User: The target is the small ribosomal subunit protein bS20 from Spirochaetales, and the binder is an antibody Fv.

Target sequence: MAAKGSAEKSQRKSEARRLRNRMAKSRIRTEVRRLLELIEEKNKEKAVEAYRVCQKLLDTAARKNIIHRRTAARKKSRLIAKLKSLDA

Starting design: VH: EVQLVESGGGLVQPGGSLRLSCAASGFTIDDYIIHWVRQAPGKGLEWVASIDTFLDSISYADSVKGRFTISADTSKNTAYLQMNSLRAEDTAVYYCARQTETTDPSSGDIVSRFYWGQGTLVTVSS VL: DIQMTQSPSSLSASVGDRVTITCRASQSISNYLAWYQQKPGKAPKLLIYSASSLQSGVPSRFSGSRSGTDFTLTISSLQPEDFATYYCQQDRGLSPWTFGQGTKVEIK

The two are predicted to dock like this:
């Protein structure tokens, strides 16, 4: 039977990781929402700036294994397509 | 004008199947977490399943694992709950809910809110 | 998993009364708690989020507070439309999300 202190440390490390990941994901969703609002308002200049924030957050989350790199790439591609719709 | 409209509820025999739909409007479901929450007659609220198409993750309550499947079609902006091997205890109003999360810039805390549909009744009876 | 213990399970009160409902979390959940109102046949309606923040459109007679793992919903002066069932919901556990068992507020 493993020592109780070892199981408790492992649980706390896992819980801290899950909270860190949730906070990173919440920030990404908040900035994506801001970007989508700017796209809806057709404010291209500010939307481009907001996309750069989203890109940085997505890339950082992928590097830290909070999200898979393929997920980050797919989300960036979809957001760029929505941003480019302002040119039409 | 965020809206979630559930459909597909009805009367079904034990062991049967039903598919519920949650049609979303006013937002894109890919940008939020979508939940199914149920309420048996005269009882409290019970979380059933969640889908996060942004992060490619799905979760189920233990009571429905292996019998229910949550999915989404982002092109139709619709989430689904496929319910198989239905039991009497699955009788409930099934709500679809969107989880909205924002990060409070002053505190850094997560602010989370659920937005609910009107519900659809599922009755499992012989 | 985080358990939410809500009390009382029911209460009787008169219009104008001050009503207090409590939820206790089995472990720290910070301010990740919401309060909902539900009337028969209706979806839950959000009243309070983040323990103490009033949702837009909710009357100011509703308030929420936190002391450690104890959370309180207060209705300062009960109105006829406030007779309903109230639920707390914890939002710190990422899955499963858990609700209190509910408190039914009835006319005395």
């Amino acid at each position: 039977m493993a020592a109780k202190g070892s199981a408790e440390k492992s649980q706390r490390k896992s819980e801290a990781r899950r909270l860190r990941n949730r906070m990173a994901k919440s920030r990404i969703r908040t900035e994506v929402r801001r970007l989508l609002e700017l796209i809806e308002e057709k404010n291209k200049e500010k939307a481009v700036e907001a996309y750069r924030v989203c890109q940085k957050l997505l890339d950082t989350a992928a590097r830290k294994n909070i999200i898979h790199r393929r997920t980050a790439a797919r989300k960036k591609s979809r957001l760029i397509a929505k941003l480019k719709s302002l040119d039409a | 004008e965020v809206q979630l409209v559930e459909s597909g509820g009805g009367l079904v025999q034990p062991g049967g199947s039903l598919r519920l739909s949650c049609a979303a409007s006013g937002f894109t479901i890919d940008d939020y977490i979508i939940h199914w929450v149920r309420q048996a007659p005269g009882k409290g609220l019970e979380w059933v399943a969640s889908i996060d198409t942004f992060l490619d993750s799905i979760s189920y309550a233990d009571s429905v694992k292996g019998r229910f499947t949550i999915s989404a079609d982002t092109s139709k902006n619709t989430a689904y709950l496929q319910m198989n091997s239905l039991r009497a205890e699955d009788t409930a109003v099934y709500y679809c809910a969107r989880q909205t999360e924002t990060t409070d810039p002053s505190s850094g805390d997560i602010v989370s809110r659920f937005y609910w549909g009107q519900g659809t009744l599922v009755t499992v009876s012989s | 998993d985080i358990q939410m213990t809500q009390s009382p399970s029911s209460l009787s009160a008169s219009v104008g009364d001050r009503v207090t409902i409590t939820c206790r979390a089995s472990q720290s959940i910070s301010n990740y708690l919401a309060w909902y109102q539900q009337k028969p046949g209706k979806a839950p309606k959000l009243l309070i989020y983040s323990a103490s923040s009033l949702q837009s459109g909710v009357p100011s007679r509703f308030s929420g507070s936190r002391s450690g793992t104890d959370f309180t919903l207060t209705i300062s002066s009960l109105q006829p439309e406030d007779f309903a069932t109230y639920y707390c919901q914890q939002d710190r556990g990422l899955s499963p999300w858990t609700f209190g068992q509910g408190t039914k507020v009835e006319i005395k």

What is the site like?

Model: It is mostly helical and rich in positive charge, with target R18, R22, K25, R27, R29 and R33 in one stretch and R74 and K75 in another. Among them lie the nonpolar L19, M23, I28 and V32, with I67 in a loop. All structures and outcomes here come from computation rather than experiment. Residues are numbered sequentially along each chain, and heavy or light marks those of the antibody.

User: What happens with heavy Y to F at position 32 together with heavy Q to E at position 99?

Model: The design ranks far worse than the start. Heavy Y32 in CDR-H1 grazes target R29 and R33, and heavy Q99 in CDR-H3 grazes target R22. With a hydroxyl removed and a charge added, the antibody cannot be placed reliably, and neither mutation can be singled out.

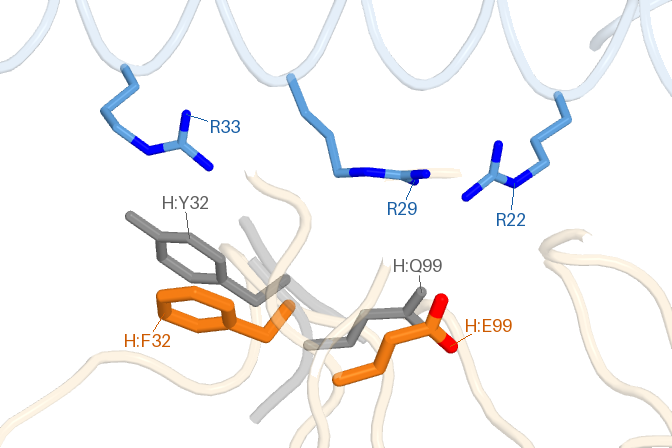
Heavy Y to F at position 32 and Q to E at position 99, with old side chains gray, new ones orange, and target R22, R29 and R33 blue. Throughout, dashed lines are the polar contacts of just the one model drawn; the description keeps to bonds found in a majority of the models.

User: And heavy I to E at position 110, in CDR-H3?

Model: Predicted affinity decreases sharply. Heavy I110 rests against target R22, M23 and S26, whereas the glutamate design has no dependable binding arrangement. This spot probably needs nonpolar packing, despite the nearby arginine.

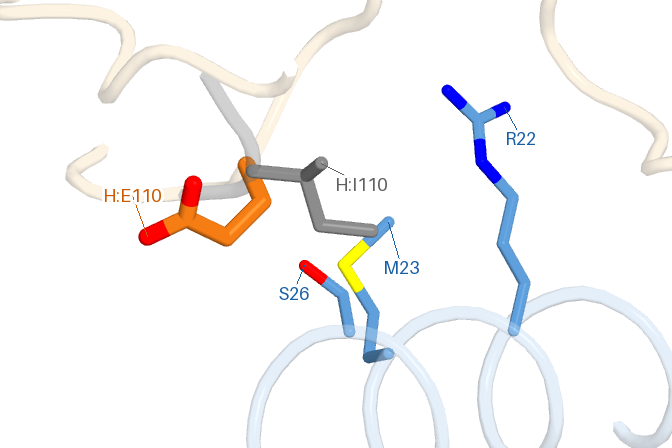
Heavy I to E at position 110, with target R22, M23 and S26.

User: What about heavy L to Y at position 55, in CDR-H2?

Model: This design is predicted to bind far better and becomes the incumbent, the base for further mutations. Leucine lies against target K25 and I67. Tyrosine keeps both contacts, reaches target R29 and hydrogen bonds to the K25 backbone. A broad ring with a polar tip seems to suit this spot, enough to outweigh the loss of a hydrogen bond between heavy D56 and target T71.

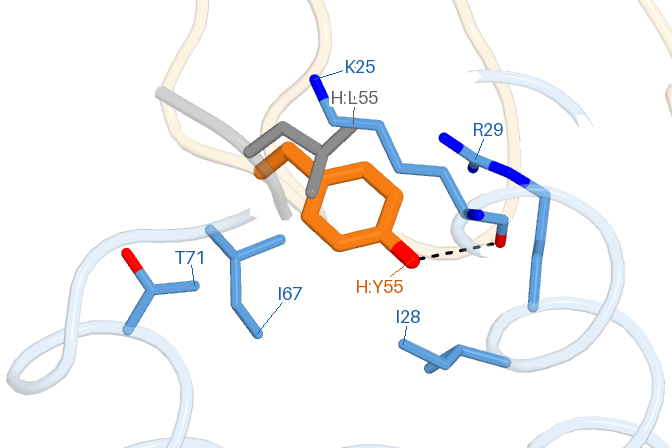
Heavy L to Y at position 55, among target K25, I28, R29, I67 and T71.

User: How does light G to E at position 93 fare?

Model: It ranks higher and is carried forward. The CDR-L3 glycine only brushes target R22, while glutamate forms a salt bridge with target R18, a plausible source of the gain. Heavy F54 also gains a backbone hydrogen bond to target K75, and light Q27 switches from target Q11 to E15. Salt bridges from heavy D30 to target K75 and light R92 to target E15 disappear.

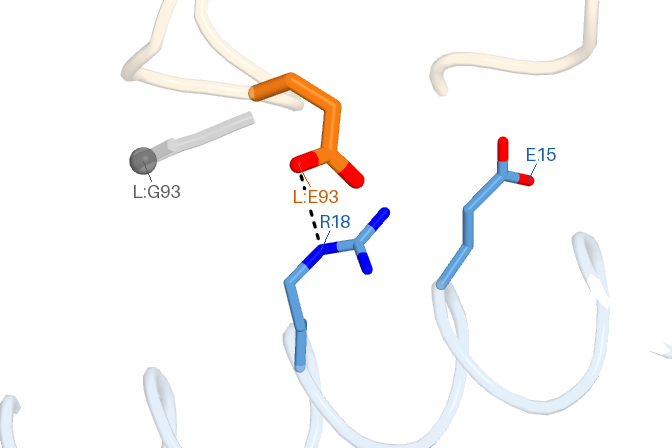
Light G to E at position 93 near target E15 and R18, with the old binder laid onto the new pose.

User: What does heavy G to F at position 108 do?

Model: By the model, it makes the antibody much less likely to bind. This CDR-H3 glycine just touches target M23, and the phenylalanine design finds no convincing placement. The loop may need glycine's small size or backbone freedom, though the contacts do not settle that.

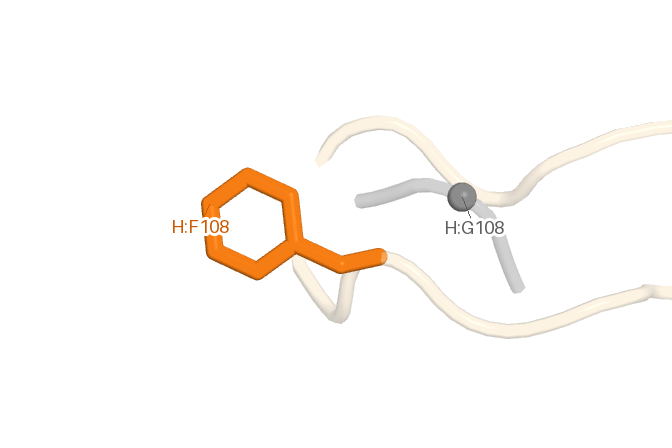
Heavy G to F at position 108, laid onto the earlier design's pose, with no target residue close enough to draw.

User: Suppose heavy Y to L at position 55 is paired with heavy T to R at position 103.

Model: That ranks far lower than the incumbent, with no trustworthy complex. Besides giving up the tyrosine, it replaces a CDR-H3 threonine that hydrogen bonds with target S26, R27 and T30. A long, positive arginine could fit poorly there, but its share of the loss is not isolated.

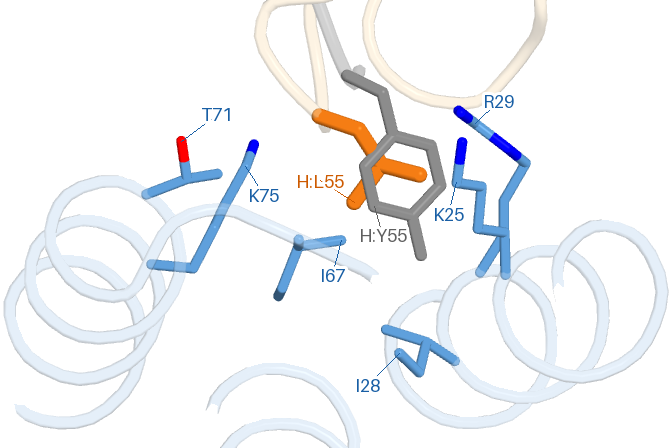
Heavy Y to L at position 55, with target K25, I28, R29, I67, T71 and K75.

User: What about light E to K at position 93?

Model: The design is predicted to bind far worse. Glutamate's salt bridge with target R18 goes, and lysine finds no lasting partner. Several hydrogen bonds elsewhere also go, although heavy D30 regains target K75. With glutamate ahead of both glycine and lysine, negative charge appears to be what helps here.

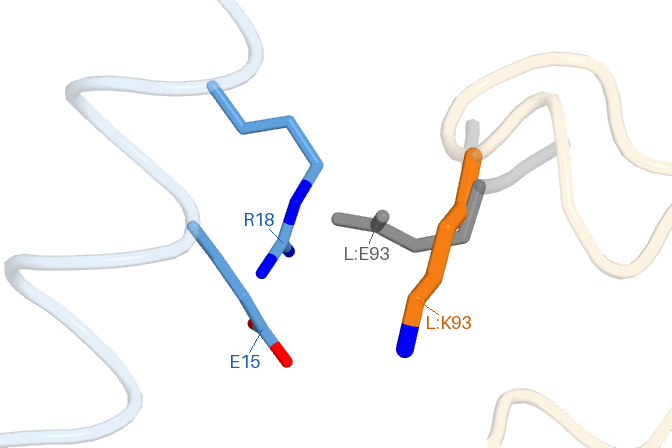
Light E to K at position 93, with target E15 and R18.

User: And light Y to V at position 32, in CDR-L1?

Model: Predicted affinity decreases greatly. Light Y32 leans on target L19, while valine makes no stable contact, presumably because it is too short. Heavy E101 and T102 also lose contacts with target S26, so the effect may spread across the interface.

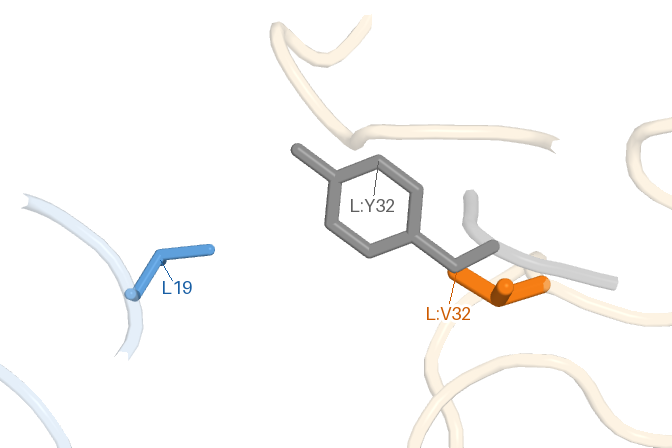
Light Y to V at position 32, beside target L19.

User: What comes of heavy Y to S at position 32 plus heavy T to V at position 53?

Model: The pair ranks better and gives the new incumbent. Serine skims target R29 as tyrosine does, and neither residue at heavy 53, in CDR-H2, holds a target contact. The benefit may be indirect: heavy I33 now meets target R29, light R92 hydrogen bonds to the target E15 backbone, and heavy T102 trades a backbone hydrogen bond to target S26 for a hydrogen bond to R33. Neither mutation can take the credit alone.

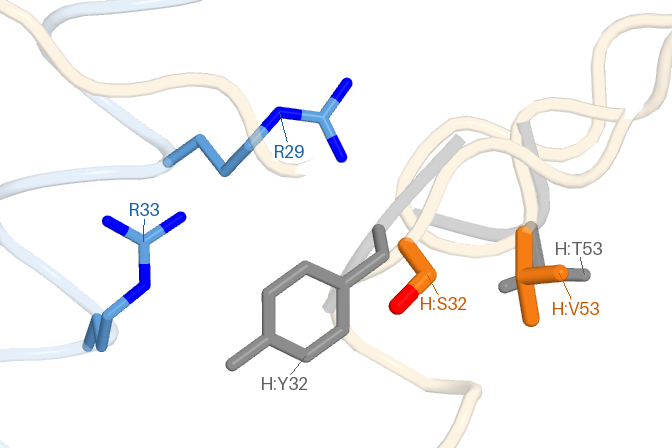
Heavy Y to S at position 32 and T to V at position 53, with target R29 and R33.

User: How about heavy D to Q at position 52 with heavy T to Q at position 102?

Model: This design ranks lower. In the incumbent, heavy D52 in CDR-H2 forms a salt bridge with target R29, and heavy T102 in CDR-H3 bonds to target R33. Now the antibody sits differently, with heavy Q52 against target R27 and heavy Q102 lacking a steady partner. Either loss could matter.

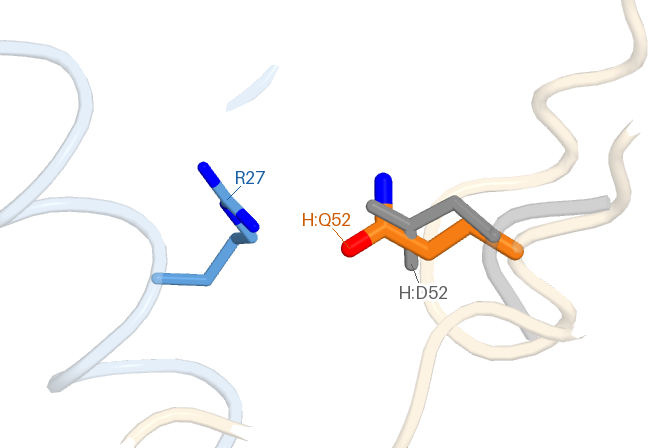
Heavy D to Q at position 52 near target R27, with the old binder laid onto the new pose.

User: And heavy Y to L at position 55 with heavy T to V at position 102?

Model: Binding is predicted to be far worse. Leucine retains target K25 and I67 but loses R29, K75 and the bond to the K25 backbone. Valine lacks threonine's hydroxyl and only grazes target S26, T30 and R33. The earlier comparison of leucine and tyrosine suggests that heavy 55 contributes, while valine's part is unresolved.

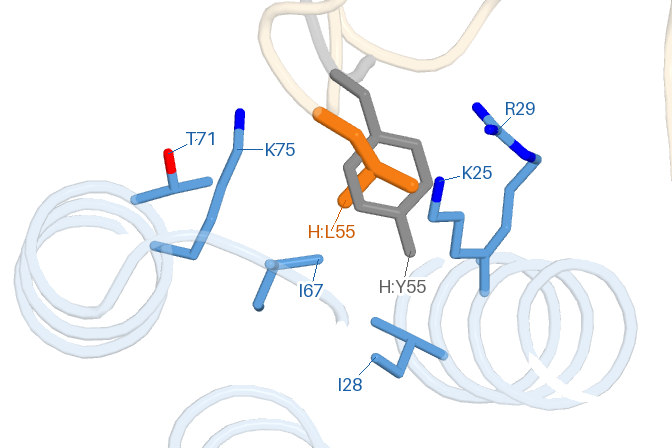
Heavy Y to L at position 55, surrounded by target K25, I28, R29, I67, T71 and K75.

User: What does heavy T to E at position 102 do alone?

Model: Predicted affinity is essentially unchanged, so the incumbent keeps threonine. The hydrogen bond to target R33 becomes a salt bridge, and heavy T103 adds a backbone hydrogen bond to target S26. The cost of drawing charged groups out of water may offset their attraction.

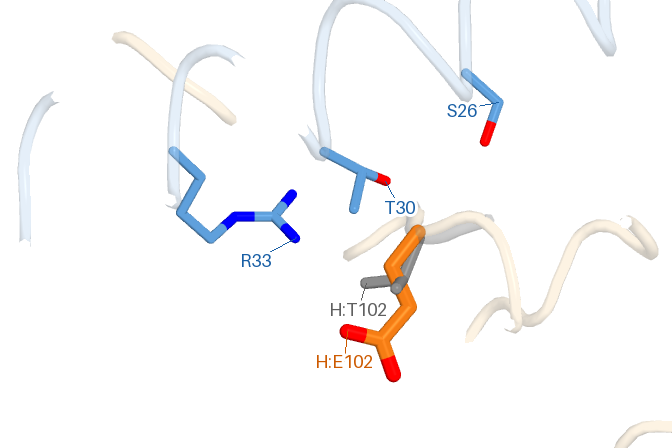
Heavy T to E at position 102, with target S26, T30 and R33.

User: What about heavy Y to T at position 55?

Model: It ranks far worse. Threonine still touches target K25 and I67, but loses R29, K75 and the bond to the K25 backbone. CDR-H3 contacts also shift, with heavy E101 and T102 losing hydrogen bonds to target R33. A hydroxyl on so short a side chain apparently cannot stand in for tyrosine's.

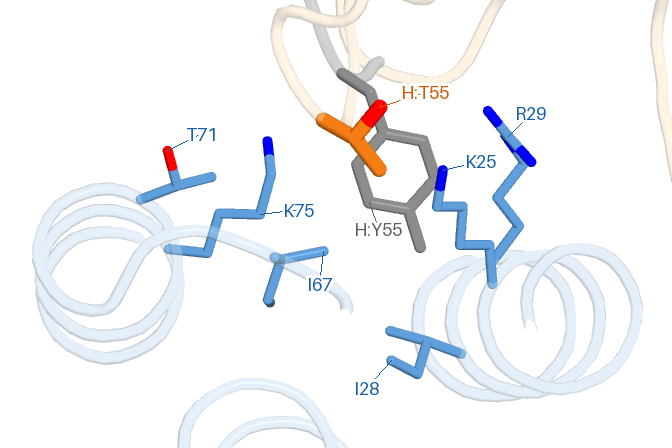
Heavy Y to T at position 55, among target K25, I28, R29, I67, T71 and K75.

User: How does heavy D to Q at position 52 fare by itself?

Model: The design is far less likely to bind, by the model. The salt bridge with target R29 is lost and the antibody shifts, leaving glutamine in faint contact with target R27. This single mutation suggests that the aspartate helps anchor the antibody's orientation.

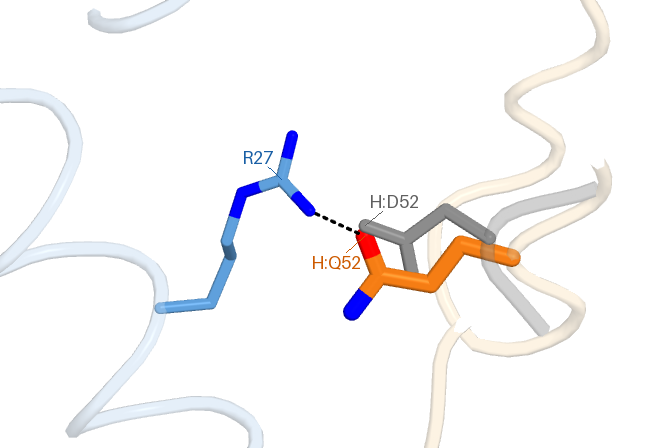
Heavy D to Q at position 52 and target R27, with the old binder overlaid on the new pose.

User: And heavy F to W at position 54, in CDR-H2?

Model: Predicted affinity decreases. Phenylalanine nestles among target I28, R29, V32 and K75. Tryptophan keeps V32 and K75, including the backbone hydrogen bond, but loses I28 and R29. The larger ring probably cannot settle as closely against the helix.

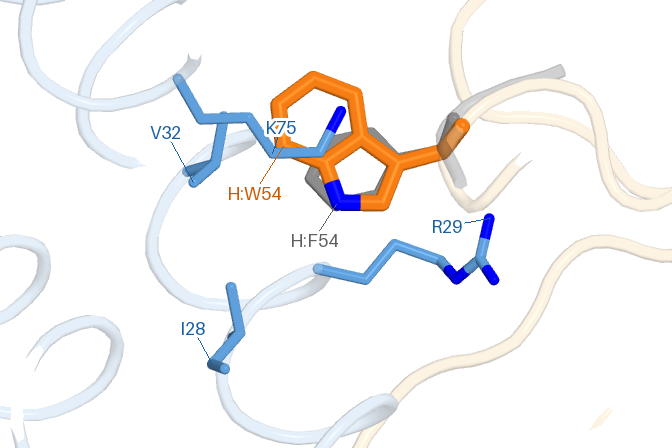
Heavy F to W at position 54, with target I28, R29, V32 and K75.

User: What happens with heavy Y to Q at position 55?

Model: It is predicted to bind worse. Glutamine preserves both the packing and the backbone bond with target K25, but gives up R29, I67 and K75. The drop is smaller than with threonine, which fits the idea that the hydrogen bond and the ring's broad surface both contribute.

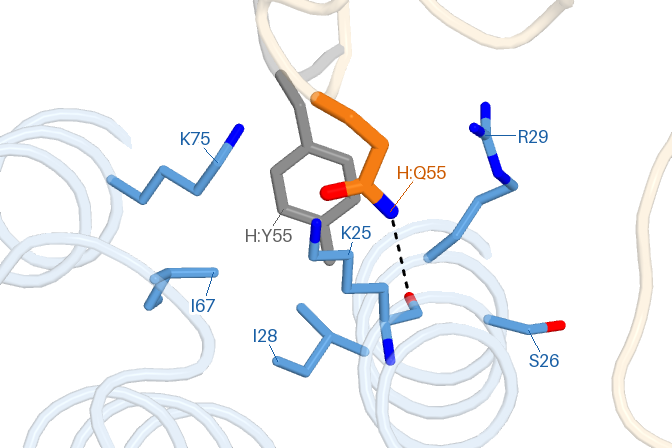
Heavy Y to Q at position 55, with target K25, S26, I28, R29, I67 and K75.

User: What about heavy D to Q at position 52 alongside heavy S to G at position 112?

Model: This design ranks far lower. It removes the aspartate paired with target R29 and a CDR-H3 serine that lightly touches target R22, and no reliable arrangement emerges. The mutation at heavy 52 causes a large drop alone, so little can be inferred about the glycine.

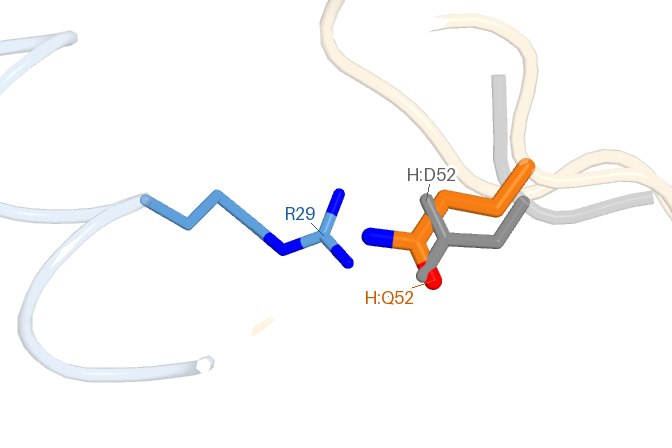
Heavy D to Q at position 52 near target R29, with the variant laid onto the earlier design's pose.

User: And heavy D to E at position 56, in CDR-H2?

Model: It ranks about level with the incumbent, which stays. Both acids form a salt bridge with target R74, whose flexible side chain may accommodate the extra length.

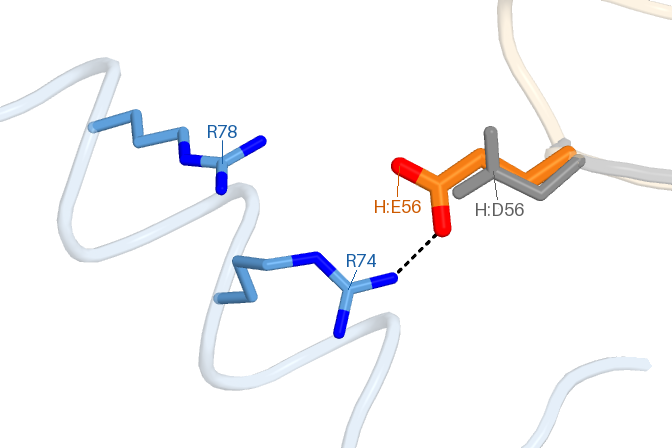
Heavy D to E at position 56, with target R74 and R78.

User: Which design is best overall?

Model: It is the incumbent carrying heavy Y to S at position 32, heavy T to V at position 53, heavy L to Y at position 55 and light G to E at position 93. It is predicted to bind far better than the start, and its interface is modelled with confidence.

Final design: VH: EVQLVESGGGLVQPGGSLRLSCAASGFTIDDSIIHWVRQAPGKGLEWVASIDVFYDSISYADSVKGRFTISADTSKNTAYLQMNSLRAEDTAVYYCARQTETTDPSSGDIVSRFYWGQGTLVTVSS VL: DIQMTQSPSSLSASVGDRVTITCRASQSISNYLAWYQQKPGKAPKLLIYSASSLQSGVPSRFSGSRSGTDFTLTISSLQPEDFATYYCQQDRELSPWTFGQGTKVEIK

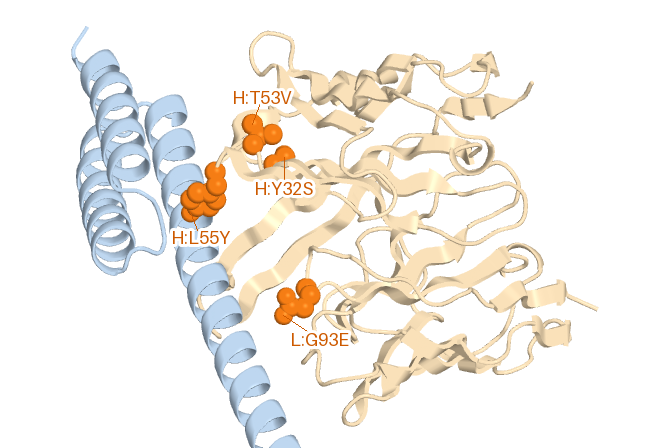
The whole final complex, with the target pale blue, the binder pale orange and side chains that differ from the start as orange spheres.

User: What does this target want from a binder?

Model: The predictions favor acids placed opposite particular arginines, most clearly heavy D52 at target R29 and light E93 at target R18. Either acid serves at heavy 56 for target R74, and threonine or glutamate at heavy 102 for target R33. Heavy E101 and light D91 pair with target R22, and heavy T103 hydrogen bonds along the helix, though no design isolates their contributions.

They also favor well-fitted packing: tyrosine at heavy 55 to cover target K25, R29 and I67 while bonding to the backbone, phenylalanine at heavy 54 by target I28 and V32, isoleucine at heavy 110 by target M23, and tyrosine at light 32 on target L19. Heavy S32 and V53 are supported only as a pair.

The predictions disfavor smaller side chains at heavy 55 or light 32, extra bulk at heavy 54 or 108, glutamine at heavy 52 and positive charge at light 93. Even on so basic a target, they weigh against trading the nonpolar packing of heavy I110 for an acid.